Scientist: The target is a bacterial DUF4129 domain-containing protein: MIRRYRRWRWWQAVGLAQLRIMAIEHWDPLNVYDSPKDAAVYDPYLERAGRMLRRGKGSDSLARYLGNVRTKAMHLDESETTDELFADRVVAWYSLEAPG

The starting antibody Fv, numbered sequentially along each chain, is: VH: EVQLVESGGGLVQPGGSLRLSCAASGFTSRYYGMHWVRQAPGKGLEWVGWIDDSSGRTDYADSVKGRFTISADTSKNTAYLQMNSLRAEDTAVYYCARALLALEYWGQGTLVTVSS VL: DIQMTQSPSSLSASVGDRVTITCRASQDVDLGLAWYQQKPGKAPKLLIYSAYRLQSGVPSRFSGSGSGTDFTLTISSLQPEDFATYYCQQFWDSRPTFGQGTKVEIK

In silico complex, binder last:
């Protein structure tokens, strides 16, 4: 099975759900952690992050994208440190958990 | 759950001023933007301006910039639209709305009529 | 400002028809696009956020697609309660502008 296809199948089955939990626990710019109905609110942007990860993008690229989502789609002030730390966590998680 | 109630609409002469209020309930730890949107009779929706409930940062449509000011009193869960130098083209139903990634919650609207 | 252009301005359709409304942004708005329904005398109601995400409580016959500059709202089988005016709004920059609206009428 081609590595990218195996990673895409893993993403659909478990990867997005794990990243969604990580986003709520460690990122959560909208502070939706106490609202079960909003648990998947970030999914459109997490799917984009998944595509970046499958294409081999690093944490700098991901942090810039997350910062853009924060300031554009969410209309919040910049939080470079938060977005950088989360991007680092996401890249590390992906390198450890995505199929080889 | 978030509930929004606008008040303060009415009849005012050109050049006059009016302050609208938007009383919100159901605030949580979630961050919401508060927006004002207006609709002239028989016309479409026009975005007016917004305030970020966390930073107090605002922005406005060019059509109202310099004449309208949005503010908030977090102790009362209330946002305000101060409208100065009113013109006939400001006649509209004014809605307040709360946003996560779109205008998710809307008030019922309050009518502002600017007429001699 | 980002200009939002809807097409068509109005349309007539019958119950059961598939209805498609388009929205074009003058600049790339990524997935920051929402769709609203408004009936006479009522506040608008959010249908779709982030281009394709269905708001809670909205029937599954509504769907959204697109990214960047070209977006589509589809009603797969029009119901009597769907006769209304529909608006797109970009929700990407700090001045979230609306399209001019599309009125869906009974044929």
């Amino acid at each position: 099975m081609i590595r990218r296809y195996r990673r895409w199948r893993w993403w659909q089955a478990v990867g997005l759900a794990q990243l969604r939990i990580m986003a709520i626990e460690h990122w959560d710019p909208l502070n939706v952690y106490d609202s079960p109905k909003d648990a998947a609110v970030y999914d459109p942007y997490l799917e984009r992050a998944g595509r970046m990860l499958r294409r081999g993008k690093g944490s700098d690229s991901l942090a810039r994208y997350l910062g853009n989502v924060r300031t554009k789609a969410m209309h919040l002030d910049e939080s470079e440190t938060t977005d950088e730390l989360f991007a680092d966590r996401v890249v590390a998680w992906y390198s450890l958990e995505a199929p080889g | 759950e978030v509930q929004l109630v606008e008040s303060g609409g009415g009849l005012v002469q050109p050049g006059g001023s009016l302050r609208l209020s938007c009383a919100a309930s159901g605030f949580t730890s979630r961050y919401y933007g508060m927006h004002w949107v207006r609709q002239a009779p028989g016309k479409g929706l026009e975005w007016v301006g917004w305030i970020d409930d966390s930073s107090g940062r605002t922005d406005y449509a060019d059509s109202v910039k310099g004449r309208f000011t949005i503010s908030a009193d977090t102790s009362k869960n209330t946002a305000y639209l101060q409208m100065n130098s009113l013109r006939a083209e400001d006649t509209a139903v004014y809605y307040c709305a709360r946003a996560l990634l779109a205008l998710e919650y809307w008030g019922q609207g309050t009518l502002v009529t600017v007429s001699s | 400002d980002i200009q939002m252009t809807q097409s068509p301005s109005s349309l007539s359709a019958s119950v059961g028809d598939r209805v498609t409304i388009t929205c074009r942004a003058s600049q790339d708005v990524d997935l920051g696009l929402a769709w609203y329904q408004q009936k006479p005398g009522k506040a608008p109601k959010l249908l779709i956020y982030s281009a394709y995400r269905l708001q809670s409580g909205v029937p599954s016959r509504f769907s959204g697609s697109g990214s960047g500059t070209d977006f589509t709202l589809t009603i797969s089988s029009l119901q009597p309660e769907d006769f209304a005016t529909y608006y797109c709004q970009q929700f990407w920059d700090s001045r979230p502008t609306f399209g001019q609206g599309t009125k869906v009428e009974i044929k």

Every structure and binding outcome here is a computed prediction, not an assay result.

The first candidate has R to N at VH position 30 (CDR-H1) and W to Y at VL position 92 (CDR-L3). R30 pairs with target D38, and W92 rests against target K72 and A73. Would this hurt the binder's grip?

Colleague: Yes, predicted binding weakens sharply. No reliable pose emerges, so lost charge pairing and a smaller ring are only possible causes.

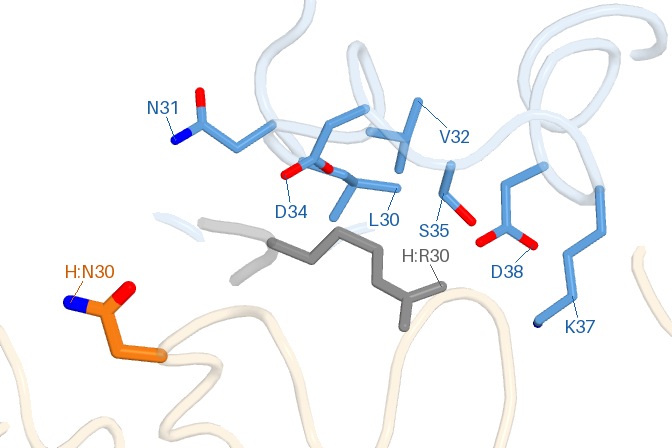
R to N at VH position 30, overlaid on the parent's pose near target S35 and D38, with old side chains gray, new ones orange and target residues blue. The close-ups each come from a single predicted structure, whose polar contacts are dashed; the text follows the consensus of the predictions, so the two can differ.

Scientist: Is binding lost with L to K at VH position 101 (CDR-H3) and S to G at VL position 50 (CDR-L2)? L101 contacts target L30, V41, A73 and M74, and S50 meets target P44.

Colleague: Yes, predicted binding declines steeply. The binder cannot be placed with confidence, but burying a charge among those nonpolar residues would probably be costly.

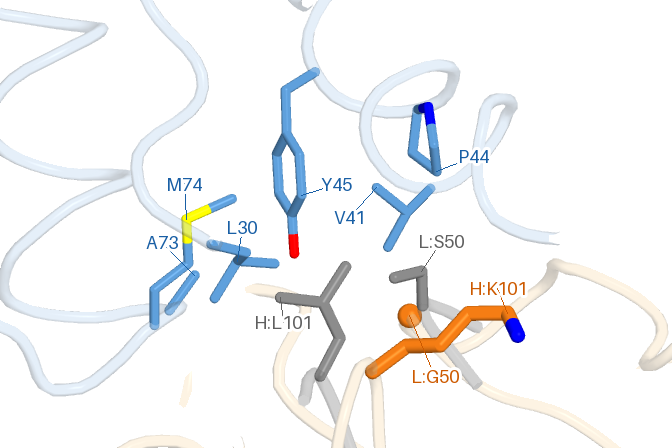
L to K at VH position 101 and S to G at VL position 50, near target V41, P44 and M74.

Scientist: Take L to Y at VL position 31 (CDR-L1) and R to L at VL position 53 (CDR-L2). L31 touches target P44 and Y45, while R53 touches P44 and pairs with target D43. True or false: this binds less well.

Colleague: False; it is predicted to bind better and becomes the parent sequence. Y31 keeps both contacts and hydrogen-bonds to target R51, while L53 covers target V41 and P44. Together these seem to outweigh the lost salt bridge.

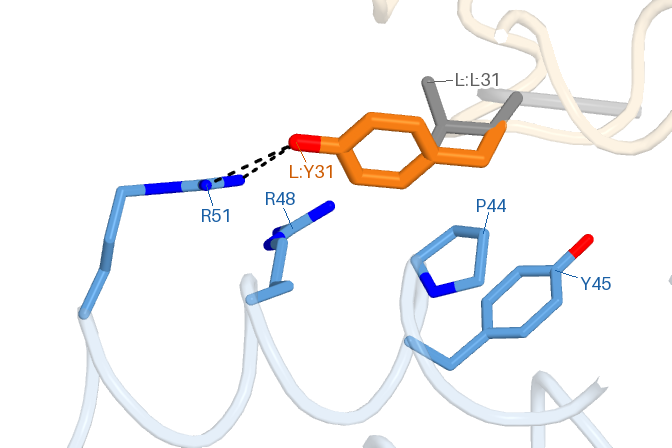
L to Y at VL position 31, with target P44, Y45 and R51.

Scientist: In VL, do Y to F at framework position 49 and S to Y at position 94 (CDR-L3) reduce the hold? The old residues only graze target V41 and H75, respectively.

Colleague: Yes, the predicted hold is reduced. F49 and Y94 both make fuller contact with those residues, so the contacts don't explain the decline.

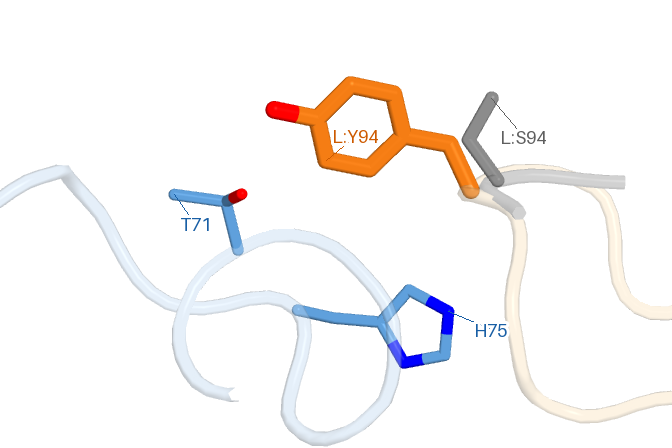
S to Y at VL position 94, with target T71 and H75.

Scientist: Would you expect S to P at VL position 50 and L to Q at VL position 53 to help? Both old residues touch target P44, and L53 also covers V41.

Colleague: No, they are expected to hinder engagement greatly. P50 touches target P44 and Y45, but Q53 shifts to target A40 and hydrogen-bonds to its backbone. Uncovering the nonpolar patch may hurt, as may proline's constraint on the loop.

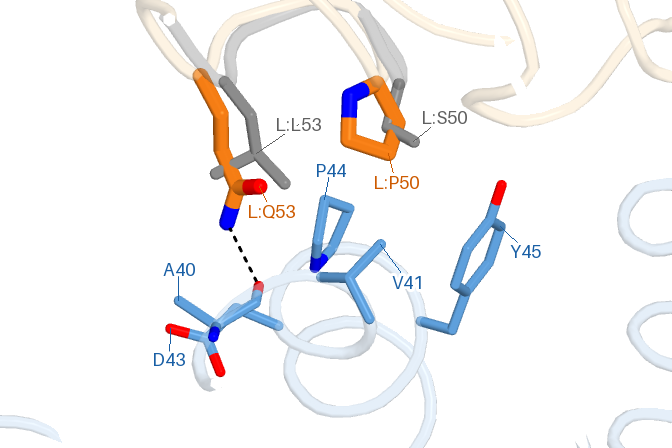
S to P at VL position 50 and L to Q at VL position 53, near target A40, V41 and P44.

Scientist: Would W to Y at VL position 92 with D to Q at VL position 93 compromise the hold? W92 spans target N68, K72 and A73, and D93's backbone bonds to target H75.

Colleague: Yes, the predicted hold loosens. Q93 keeps that bond, and Y92 gains a backbone bond to A73 but loses N68. The smaller ring may cover this helix less well.

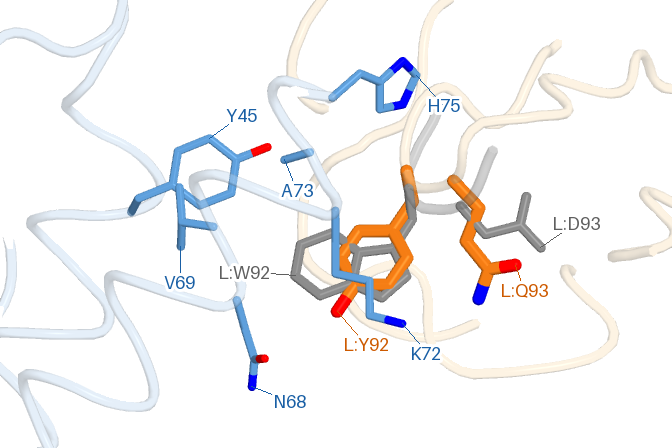
W to Y at VL position 92 and D to Q at VL position 93, near target N68, K72 and H75.

Scientist: Would Y to V at both VH position 31 (CDR-H1) and VL position 52 (CDR-L2) hurt the grip? The tyrosines lie against target L76 and P44, respectively.

Colleague: No, predicted binding holds about steady, and the parent sequence stays. Each valine keeps its contact, suggesting that neither site needs a ring.

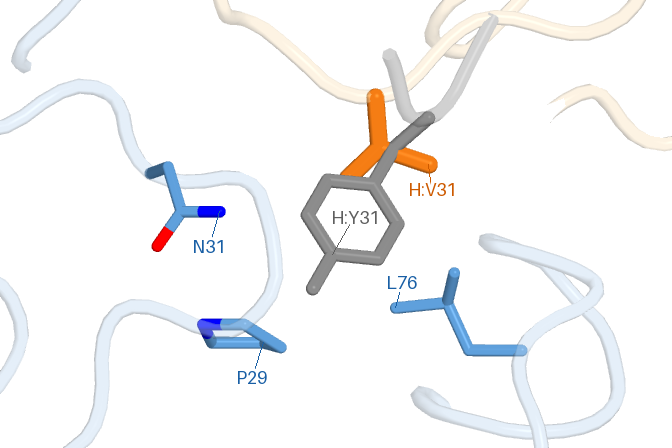
Y to V at VH position 31, with target P29, N31 and L76.

Scientist: Is binding lost with R to Y at VH position 57 (CDR-H2) and W to N at VL position 92? R57 pairs with target D77 and bonds to the H75 backbone, while W92 covers target N68, K72 and A73.

Colleague: Yes, predicted binding falls drastically, leaving no trustworthy pose. Giving up either the salt bridge or the broad ring could be responsible.

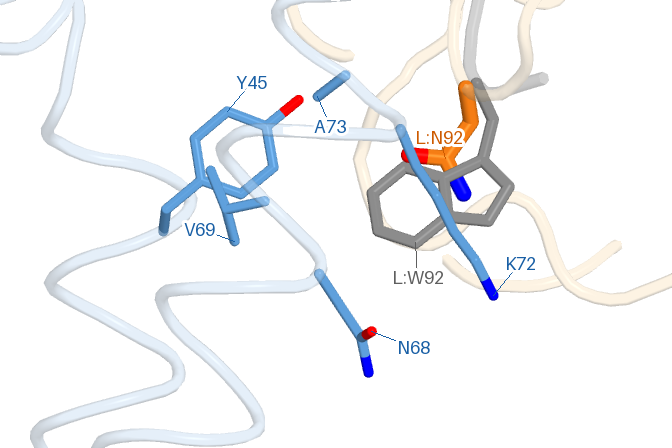
W to N at VL position 92, near target N68, K72 and A73.

Scientist: Consider Y to F at VH position 31, which touches target L76, and S to A at VL position 94, which brushes target H75. True or false: this binds less well.

Colleague: True, according to the prediction. A94 still brushes H75, but F31 has no lasting target contact. Losing L76 may matter, though the missing hydroxyl alone is a poor explanation, since valine is tolerated there.

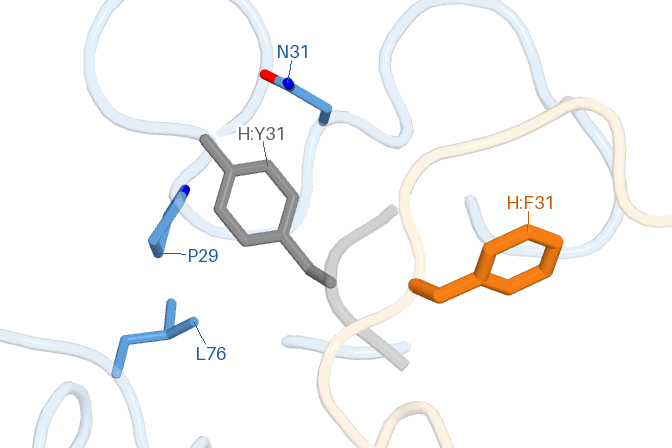
Y to F at VH position 31, with target P29, N31 and L76.

Scientist: Do R to N at VH position 57 and D to S at VL position 30 (CDR-L1) reduce the hold? R57 engages target H75 and D77, while D30 pairs with target R48 and bonds to Y65.

Colleague: Yes, the predicted hold is greatly reduced. N57 hardly reaches D77, and S30 keeps only a hydrogen bond to R48. Two salt bridges disappear together, which probably explains it.

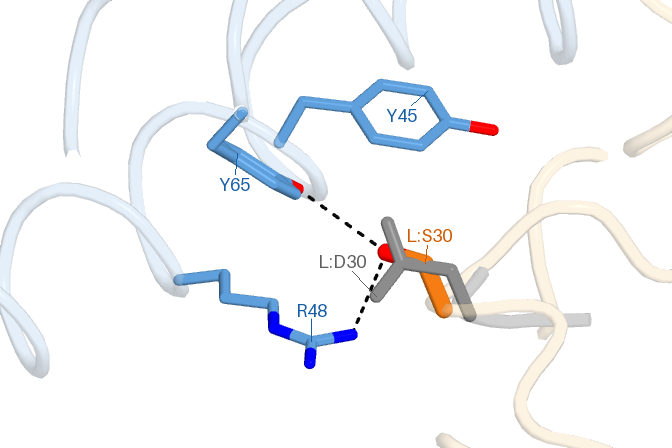
D to S at VL position 30, with target R48 and Y65.

Scientist: Would you expect M to S at VH position 34 (CDR-H1) and P to W at VL position 96 (CDR-L3) to help? Neither old residue consistently touches the target.

Colleague: Yes, they are predicted to help, and this becomes the parent sequence. S34 stays off the target, while W96 lies against target H75 and hydrogen-bonds to it, although VL F91 and D93 lose contacts there. Elsewhere, VL S50 gains a bond to target Y45, and VH R30 and E104 pair with target D34 and K37. Tryptophan's ring and NH plausibly suit histidine, but S34 may contribute indirectly.

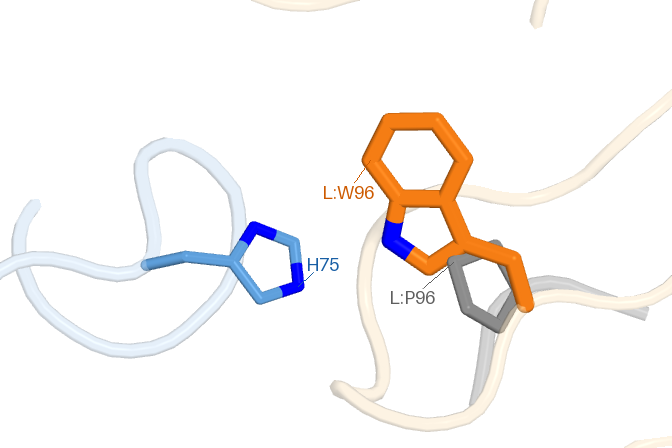
P to W at VL position 96, with target H75.

Scientist: Would L to G at VH position 100 (CDR-H3) and G to N at VL position 32 (CDR-L1) compromise the hold? L100 rests on target L30, and G32 skims target Y45.

Colleague: Yes, severely, in the prediction. N32 bonds to Y45 and touches target A73, but G100 scarcely meets L30, and VL Y31 loses Y45. Lost hydrophobic contact and crowding around Y45 are both plausible causes.

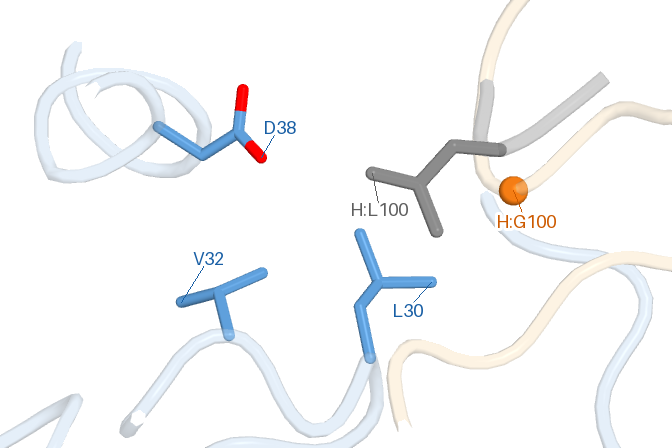
L to G at VH position 100, with target L30, V32 and D38.

Scientist: In VH, take Y to R at position 32 (CDR-H1), with D to I at position 53 and S to T at position 55 (CDR-H2). None of the old residues has a stable target contact. Would this hurt the grip?

Colleague: No, predicted binding improves, making this the parent sequence. R32 settles against target L76, perhaps through its long aliphatic stem. I53 and T55 stay off the target but could affect loop shape, so no single change earns the credit.

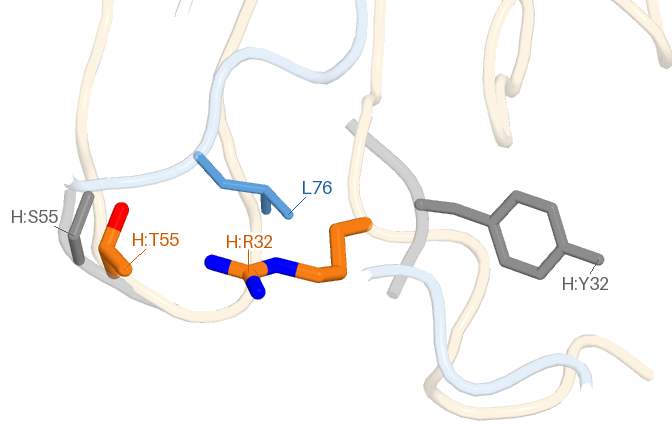
Y to R at VH position 32 and S to T at VH position 55, with target L76.

Scientist: Is binding lost with L to D at VH position 101, G to A at VL position 32 and S to T at VL position 94? L101 contacts target L30, V41 and M74, while G32 and S94 graze target Y45 and H75.

Colleague: Yes, predicted binding drops heavily. T94 gains contact with H75 and A32 remains marginal, but D101 only brushes V41, and VL contacts with V41 and Y45 fall away. As with lysine, a charge probably fits this nonpolar site badly.

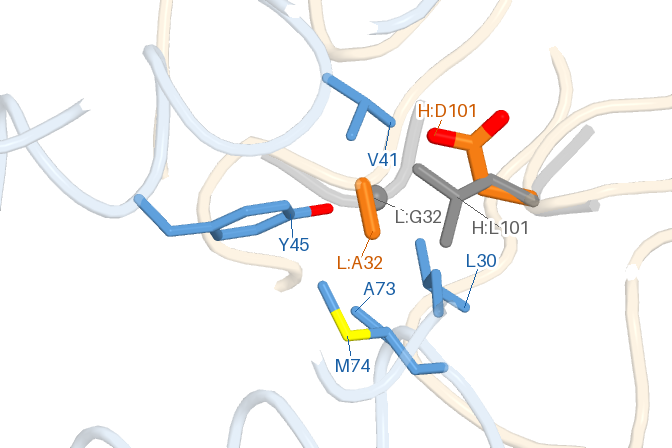
L to D at VH position 101 and G to A at VL position 32, near target V41, Y45 and M74.

Scientist: In VL, take Y to M at position 49 and W to L at position 92. Y49 skims target V41, and W92 now spans target N68, V69, K72 and A73. True or false: this binds less well.

Colleague: True, predicted binding is weaker. M49 still skims V41, but L92 keeps only K72 and A73, and VL S50 loses its bond to target Y45. Leucine seems too small to replace the ring.

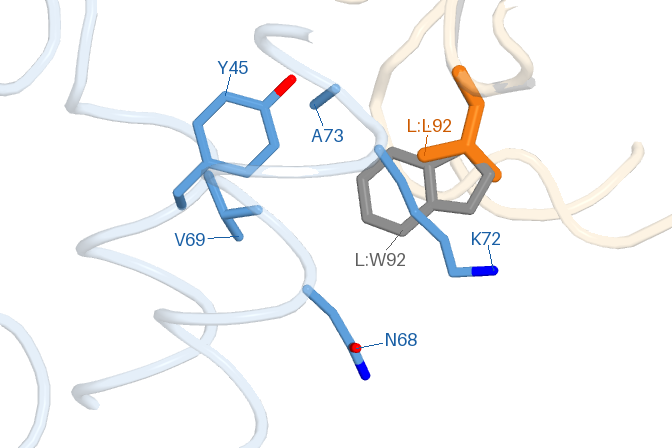
W to L at VL position 92, with target N68, V69, K72 and A73.

Scientist: In VL, do Y to F at position 31 and W to F at position 92 reduce the hold? Y31 touches target P44 and Y45 and bonds to R51, while W92 covers target N68, V69, K72 and A73.

Colleague: Yes, the predicted hold is reduced. F31 keeps its packing and adds target R48, but has no hydroxyl for R51. F92 retains only K72. Either loss could matter.

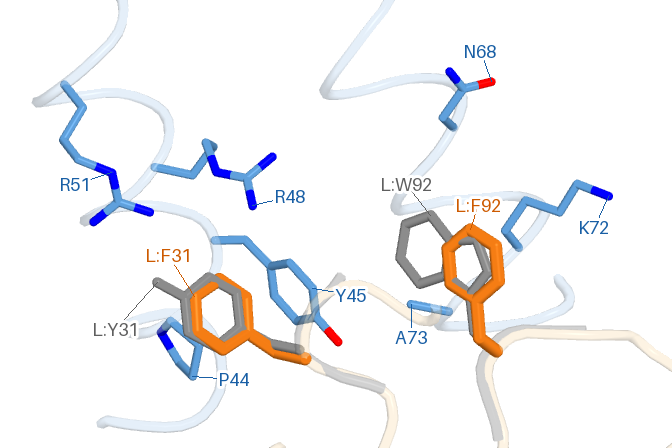
Y to F at VL position 31 and W to F at VL position 92, near target R48, R51 and K72.

Scientist: Which design is best overall?

Colleague: The current parent sequence, predicted to bind far better than the start. It carries R32, S34, I53 and T55 in VH, and Y31, L53 and W96 in VL: VH: EVQLVESGGGLVQPGGSLRLSCAASGFTSRYRGSHWVRQAPGKGLEWVGWIDISTGRTDYADSVKGRFTISADTSKNTAYLQMNSLRAEDTAVYYCARALLALEYWGQGTLVTVSS VL: DIQMTQSPSSLSASVGDRVTITCRASQDVDYGLAWYQQKPGKAPKLLIYSAYLLQSGVPSRFSGSGSGTDFTLTISSLQPEDFATYYCQQFWDSRWTFGQGTKVEIK

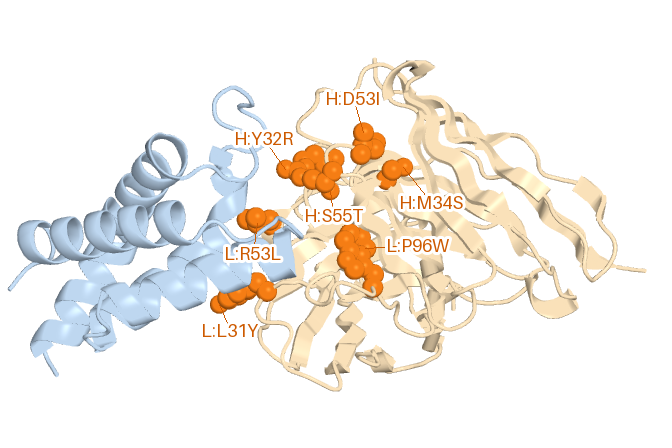
The final complex, with the target pale blue, the binder pale orange and side chains that differ from the start as orange spheres.

Scientist: What does this target want from a binder?

Colleague: The predictions favor leucines at VH 100, VH 101 and VL 53 over the target's nonpolar L30, V41, P44 and M74. They favor tryptophan at VL 92 along the target helix from N68 to A73, tryptophan at VL 96 against target H75, and tyrosine at VL 31 reaching target R51. Complementary charges complete the interface, with VH R30, R57 and E104 facing target D34, D77 and K37, and VL D30 facing target R48. VH R32 adds contact with target L76.

They disfavor charge at VH 101, smaller residues at VL 92, and neutral replacements at VH 30, VH 57 and VL 30, while VH 31 and VL 52 tolerate valine. Every candidate combines changes, so each single-position preference remains an inference.